The target is a HIRAN domain-containing protein from Scleractinia.

Target sequence: MASPQIGRVESKEYYSWMRGHHAYKDIFKPVIGTTLTLQREPENAKDPHAVAIVEDTGRIVGHIPLALSRIVSSFLKRANHKATAEICGKRINRGSGLGLELPVIYKIYGERKYLNRLDELIHGSETAKRALREKDEGILIDGQKKRKSTKRDKDSLKKQKK

Starting binder: SQEELEEEIRLLFNLVDLQLETIADYAEEIRELVRLMKRGDPGSEEFEEYAARARFAARNIRDSAADIDILLDSAEAVRRRM

This is the structural model for those sequences.
């Protein structure tokens, strides 16, 4: 049996939310399907484990949920590890007290050993699990019609609490 | 609640463990890079690349060790609330 090789990069996806978007709403207009990059903020005096979500220009447009931040920040310290966020829907207020949030898919890249540890940490924490969403949660289906020539955002937001 | 504090401590210690694994892996990378530098031509592009990678790994070890200090401070603070 071959041992896993150090340095081989794999990925894992998590359905979740982007926070803090209300603070950036005048400068960031989310487009469904857009992929953004996760970037650690170790110089953030309020939270050295904060993980920002940034555009290709470097502009911060949001943050990952606090419950996931320490786990993901620790994971991203390794040089060949990275993560992205794909926007899945429009801003919604879940009534959770967290303000407006965007449904996203986080794709986490790294070595299998570390991805397994990250997954164990997430699923071993009740607060981290509450930051995850079901695949369809927070995503409005505006009619069940096949998409036509419009490949832009979905315009319907459904204010369903989680 | 007491259960929430217990979960917080477990997470903090598991994060320390993750940082230790990161440090150990970078230390092994530095060891291998140094072996290659000892055998290589000091003026070569490979030597300079190995040195840059070793310095980057060393910097990340420093950052991970500093994070362990922060995580341990947090764990002590949580324990005092229990």
């Amino acid at each position: 049996m071959a041992s896993p090789q150090i340095g081989r990069v794999e990925s894992k996806e998590y359905y979740s939310w982007m926070r803090g978007h209300h603070a950036y709403k005048d400068i960031f207009k989310p487009v469904i399907g857009t992929t953004l990059t996760l970037q650690r903020e170790p110089e953030n005096a309020k939270d050295p484990h904060a993980v920002a979500i940034v555009e290709d220009t470097g502009r911060i447009v949001g943050h990952i949920p606090l419950a996931l931040s320490r786990i993901v920040s620790s994971f991203l310290k390794r040089a060949n590890h990275k993560a992205t966020a794909e926007i899945c829907g429009k801003r919604i207020n879940r009534g959770s007290g967290l303000g407006l949030e965007l449904p996203v898919i986080y794709k986490i890249y790294g070595e299998r050993k570390y991805l397994n540890r990250l997954d164990e940490l997430i699923h071993g924490s009740e607060t981290a699990k509450r930051a995850l969403r079901e695949k369809d949660e927070g995503i409005l289906i505006d009619g069940q019609k096949k998409r036509k020539s419009t490949k832009r955002d979905k315009d319907s937001l459904k204010k369903q609490k989680k | 609640s007491q259960e929430e504090l217990e979960e917080e401590i477990r997470l903090l210690f598991n994060l320390v463990d993750l940082q230790l694994e990161t440090i150990a892996d970078y230390a092994e990378e530095i060891r291998e890079l140094v072996r290659l530098m000892k055998r290589g031509d000091p003026g070569s592009e490979e030597f300079e690349e190995y040195a840059a990678r070793a310095r980057f790994a060393a910097r990340n070890i420093r950052d991970s060790a500093a994070d362990i200090d922060i995580l341990l401070d947090s764990a002590e603070a949580v324990r005092r609330r229990m």

All structures and binding outcomes here are computed predictions, and none has been checked by experiment.

## Trial 1: L15Q + E21Q

Both substitutions were in the binder's first helix. L15 rested against target R70 and I71, while E21 formed a salt bridge with target R117 and met target Y114 through packing and a backbone hydrogen bond.

The pair was expected to weaken binding sharply. The variant could not be placed reliably on the target. Glutamine is more polar than leucine and lacks glutamate's charge, so either substitution could have been responsible.

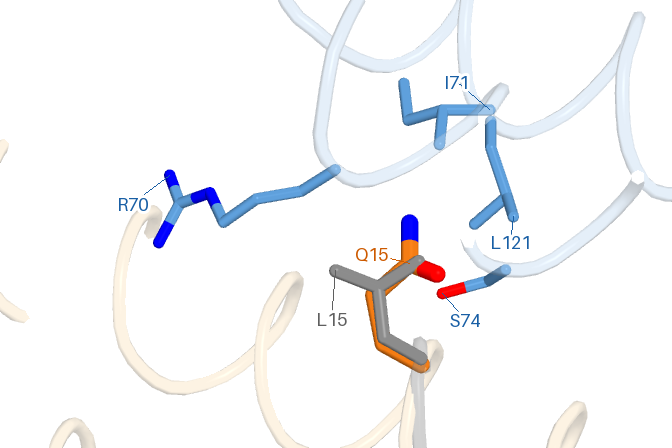
L15Q, laid onto the earlier design's pose near target R70, I71, S74 and L121, with the old side chain gray, the new one orange and target residues blue. Dashes in these pictures mark polar contacts in a single prediction; the text follows the consensus of the predictions, so the two can differ.

## Trial 2: N60E

N60, in the binder's second helix, only grazed target K77.

Predicted binding after N60E was worse than that of the working design, still the starting sequence, and no dependable pose emerged. An acid beside a lysine looks attractive, and the contacts did not explain the loss.

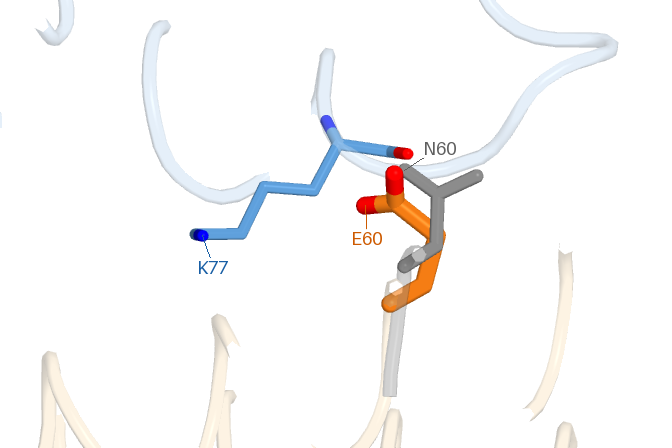
N60E beside target K77.

## Trial 3: E21P

This substitution changed only binder E21, the partner of target Y114 and R117.

Carrying E21P, the binder was probably much weaker than the working design. Its placement was uncertain. Like the earlier glutamine, proline cannot form the salt bridge, and it probably also distorted the helix.

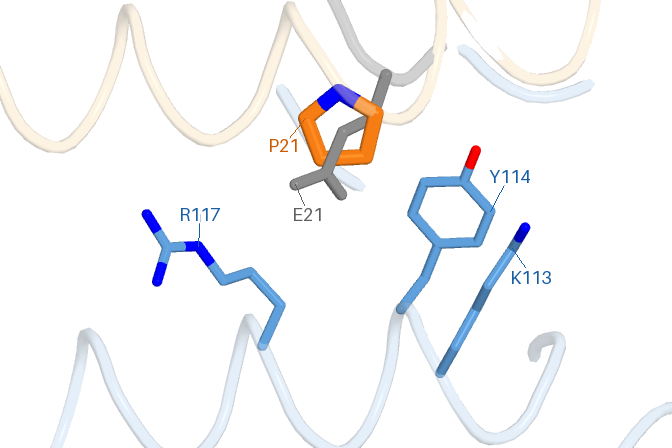
E21P with target K113, Y114 and R117.

## Trial 4: E7Y + E8D

Near the start of the first helix, binder E7 hydrogen-bonded to target S125 and the backbone of E126. Binder E8 formed a salt bridge with target R70.

Together, the substitutions were expected to weaken binding greatly, and the binding mode was unresolved. Tyrosine may have fitted E7's polar site poorly, or the shorter aspartate may have fallen short of the arginine.

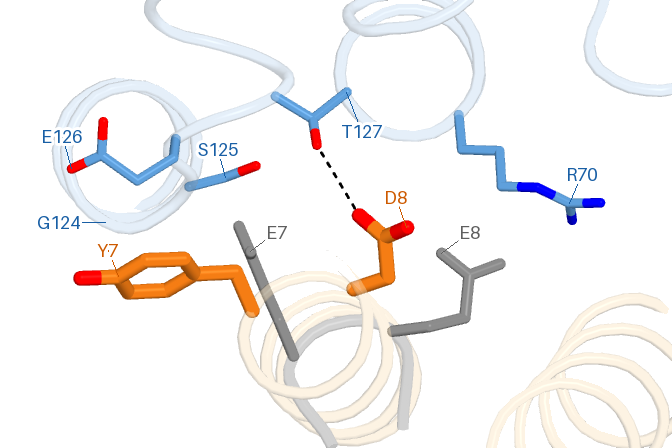
E7Y + E8D with target R70, S125, E126 and T127.

## Trial 5: L12E + L18F

In the first helix, binder L12 brushed target R70, and L18 lay against target S74 and Y114.

Modelled binding after the pair fell below that of the working design, with no trustworthy pose. Phenylalanine may have crowded a site that suited leucine, though L12E could also have done the damage.

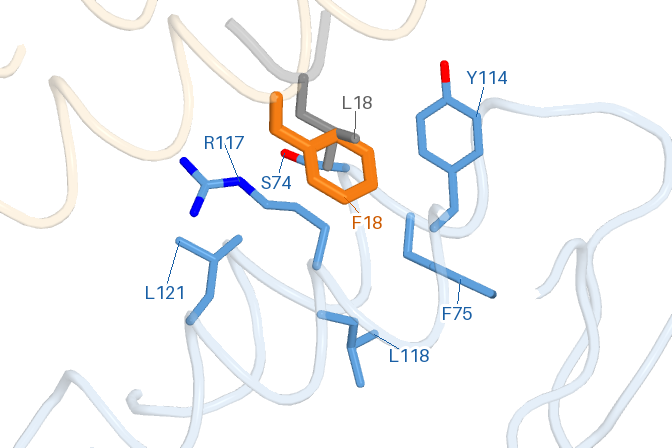
L18F among target S74, F75, Y114 and L121.

## Trial 6: D25K + Y26H

Further along that helix, binder D25 paired with target K113 and both hydrogen-bonded to and packed against Y114, despite the like-charged E111 nearby. Binder Y26 leaned on target R78 and hydrogen-bonded to the backbone of K77 and A79.

With both substitutions, the binder was probably weaker than the working design. It found no convincing position. Lysine might have been repelled by target K113, but its effect could not be separated from the histidine's.

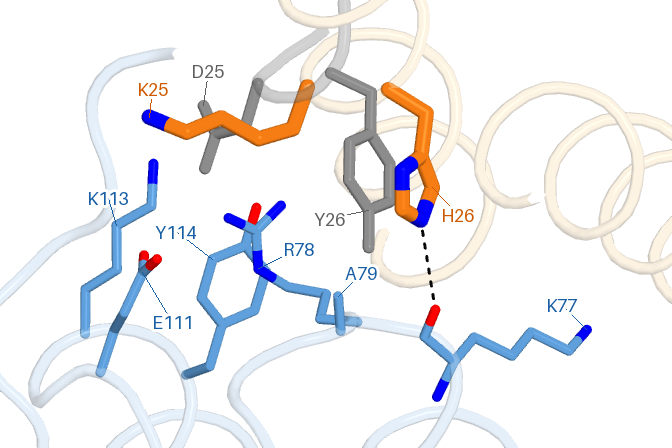
D25K + Y26H with target K77, R78, E111, K113 and Y114.

## Trial 7: D17Y + D25W

Binder D17, also in the first helix, made marginal contact with target R117, while D25 engaged target K113 and Y114.

The two aromatics were expected to weaken binding, and the complex was poorly defined. Both removed acids near basic target residues. Losing the bridge to K113 would fit this trial and the last, although D25 was never changed alone.

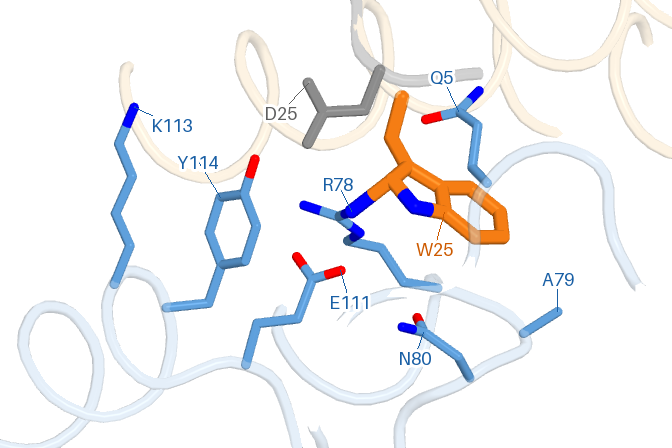
D25W near target R78, E111, K113 and Y114.

## Trial 8: I70E

Binder I70, in the second helix, sat at the edge of contact with target P48 and H49.

Predicted binding after I70E was worse than the working design's. The glutamate gained a hydrogen bond to target H49 and a salt bridge to target R70. However, binder E8 lost its own bridge to R70, Q19 stopped packing against target K77, and T22 lost a backbone hydrogen bond to target Y114. The new acid may have competed for the arginine and shifted the first helix.

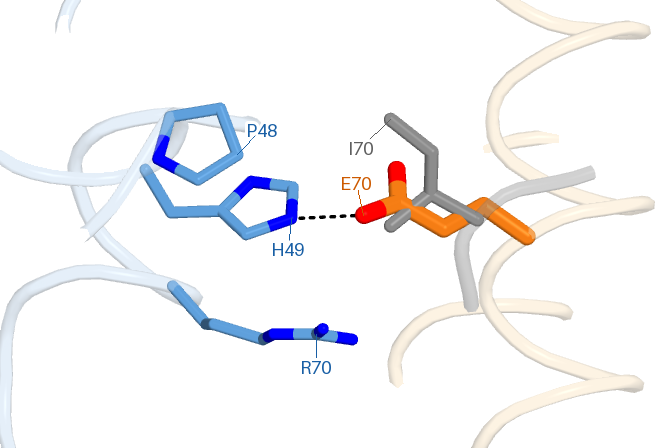
I70E with target P48, H49 and R70.

## Trial 9: E7R + Q19Y

Binder E7 bonded to target S125 and the E126 backbone. Q19, midway along the first helix, hydrogen-bonded to target S74 and rested against K77.

Carrying the pair, the binder was probably far weaker than the working design. No reliable arrangement was found. Arginine reversed the charge at position 7 and tyrosine added bulk at 19, and either could have disrupted the hydrogen bonds.

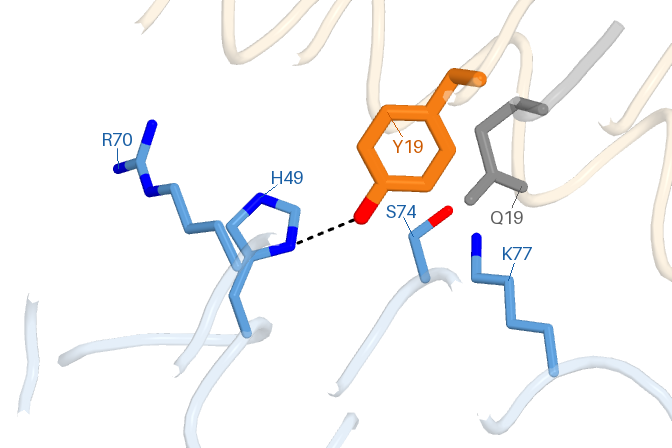
Q19Y with target H49, R70, S74 and K77.

## Trial 10: E7W + L15M

These substitutions revisited binder E7, beside target S125 and E126, and L15, against target R70 and I71.

They were expected to weaken binding severely, and the pose was again doubtful. Every replacement of E7 or L15 had now accompanied a large predicted loss. That suggested a preference for glutamate and leucine, though each replacement came with a second substitution.

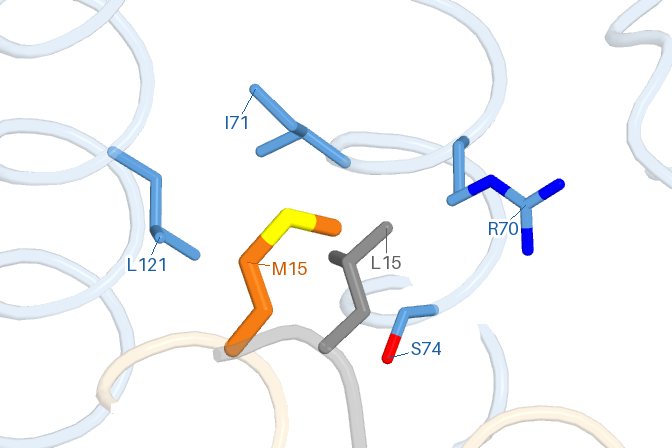
L15M with target R70, I71, S74 and L121.

## Trial 11: L71I

Binder L71, in the second helix, made only faint contact with target H49.

Computed binding after L71I was far worse than that of the working design, and the binder had no clear placement. So small a contact did not explain this. Isoleucine branches close to the backbone, which may have disturbed the helix or its packing.

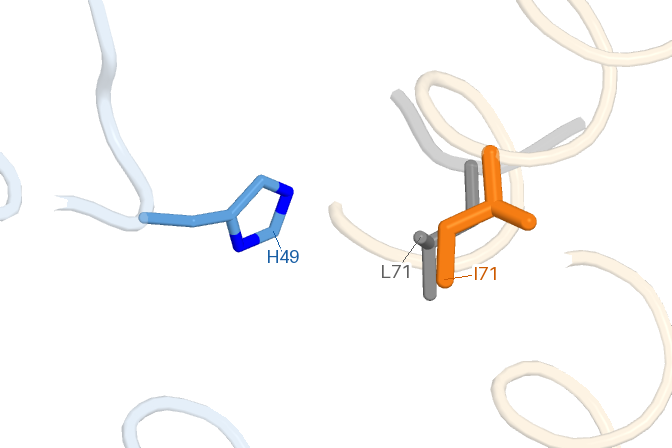
L71I beside target H49.

## Trial 12: E8I + F56L

Binder E8 paired with target R70, and F56, in the second helix, rested on target A79.

With this pair, the binder was probably weaker than the working design, and its pose was unsettled. Isoleucine cannot form E8's salt bridge, a plausible cause, although F56L may have contributed.

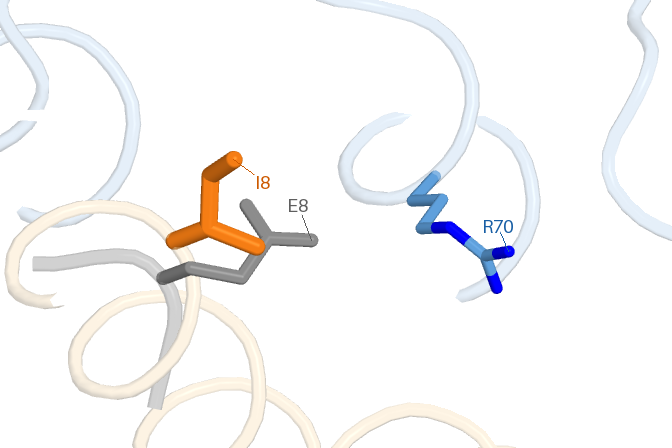
E8I beside target R70.

## Trial 13: Y26A

This substitution changed only binder Y26, which lay on target R78 and bonded to the backbone of K77 and A79.

Y26A was expected to improve binding greatly, and it was carried into the working design. Alanine hardly reached R78, but hydrogen bonds appeared elsewhere: binder E7 to the target T127 backbone, Q19 to target K77, and N60 to that lysine's backbone. Removing the ring probably let both helices settle better. The histidine tried earlier was still bulky and came with D25K.

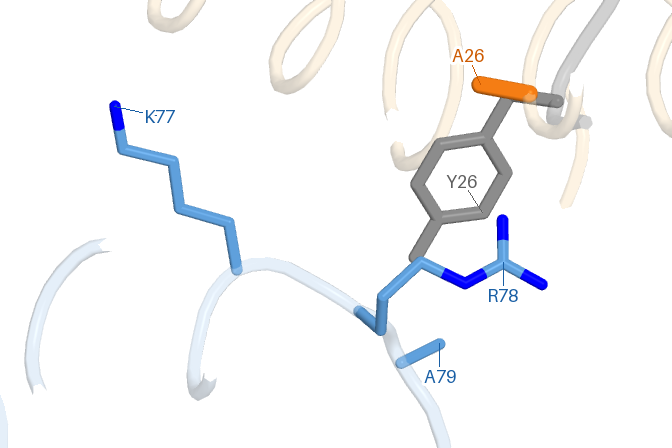
Y26A with target K77, R78 and A79.

## Trial 14: F56D + L71F

In the second helix of the Y26A design, binder F56 lay against target A79, while L71 had no consistent target contact.

Predicted binding after the pair was far better than that of the working design, so both substitutions were kept. D56 made no lasting contact. F71 packed against target H49 and R70, and binder I70 now packed against H49 too. A flat ring can cover histidine and arginine surfaces that isoleucine probably could not reach. Still, removing bulk at 56 may also have helped, and neither substitution was tested alone.

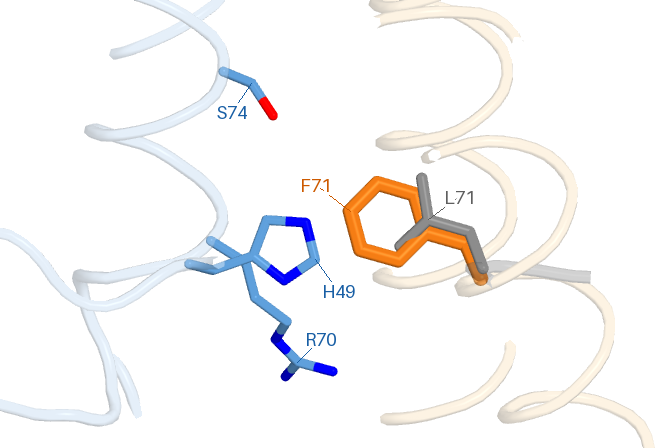
L71F with target H49, R70 and S74.

## Trial 15: E29F

Binder E29, in the first helix, formed a salt bridge with target R78 while sitting near the like-charged E111.

Carrying E29F, the binder was probably much weaker than the working design, which stayed unchanged. The ring packed against target P4 and Q5, but this apparently did not make up for the lost salt bridge.

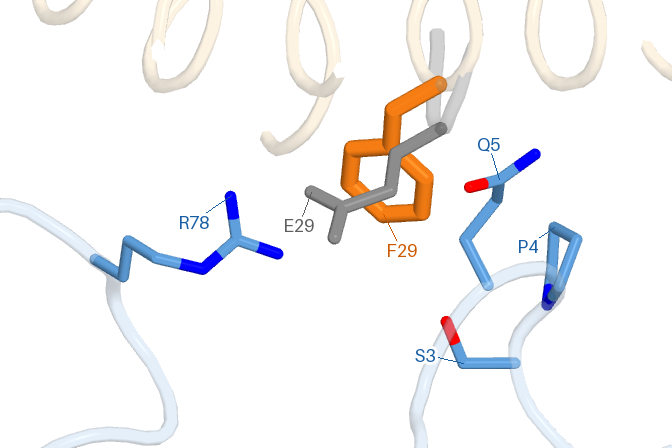
E29F with target S3, P4, Q5 and R78.

## The final design

The best design carried Y26A + F56D + L71F. It had a confidently modelled interface and was predicted to bind far better than the start.

Final binder: SQEELEEEIRLLFNLVDLQLETIADAAEEIRELVRLMKRGDPGSEEFEEYAARARDAARNIRDSAADIDIFLDSAEAVRRRM

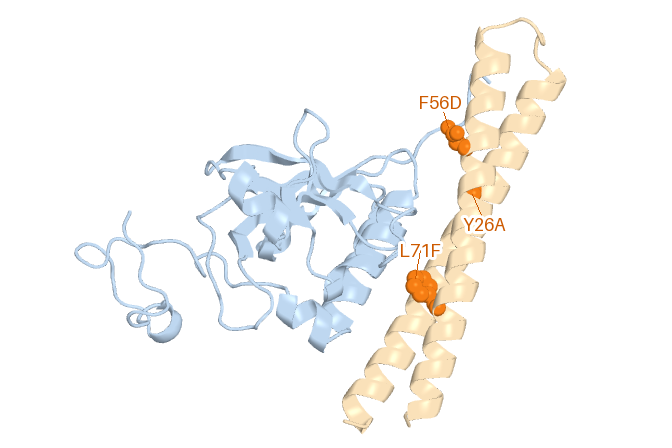
The whole final complex, with the target pale blue, the binder pale orange and side chains that differ from the start as orange spheres.

## What the target wants

The predictions favor a first helix with a hydrophobic strip, binder L11, L15 and L18, against target I71, R70, S74 and Y114. Around it they favor acids facing basic target residues: E8 to R70, E21 to K113 and R117, D25 to K113, and E29 to R78. Binder E7 supplies hydrogen bonds to target S125 and E126, and Q19 to S74 and K77. Many of these positions were changed only in pairs, or never, so their individual importance is uncertain.

The clearest preference is for a small side chain at binder position 26. On the second helix, the predictions favor an aromatic at 71, together with aspartate at 56, and hydrophobic I70 against target H49. In the final model, binder D63 and D67 also paired with target R40 and K77, while E32, L33, L36 and Y50 covered target S3 and P4.

The predictions argue against proline at binder position 21, isoleucine at 71, glutamate at 60 or 70, and trading an established salt bridge for aromatic packing.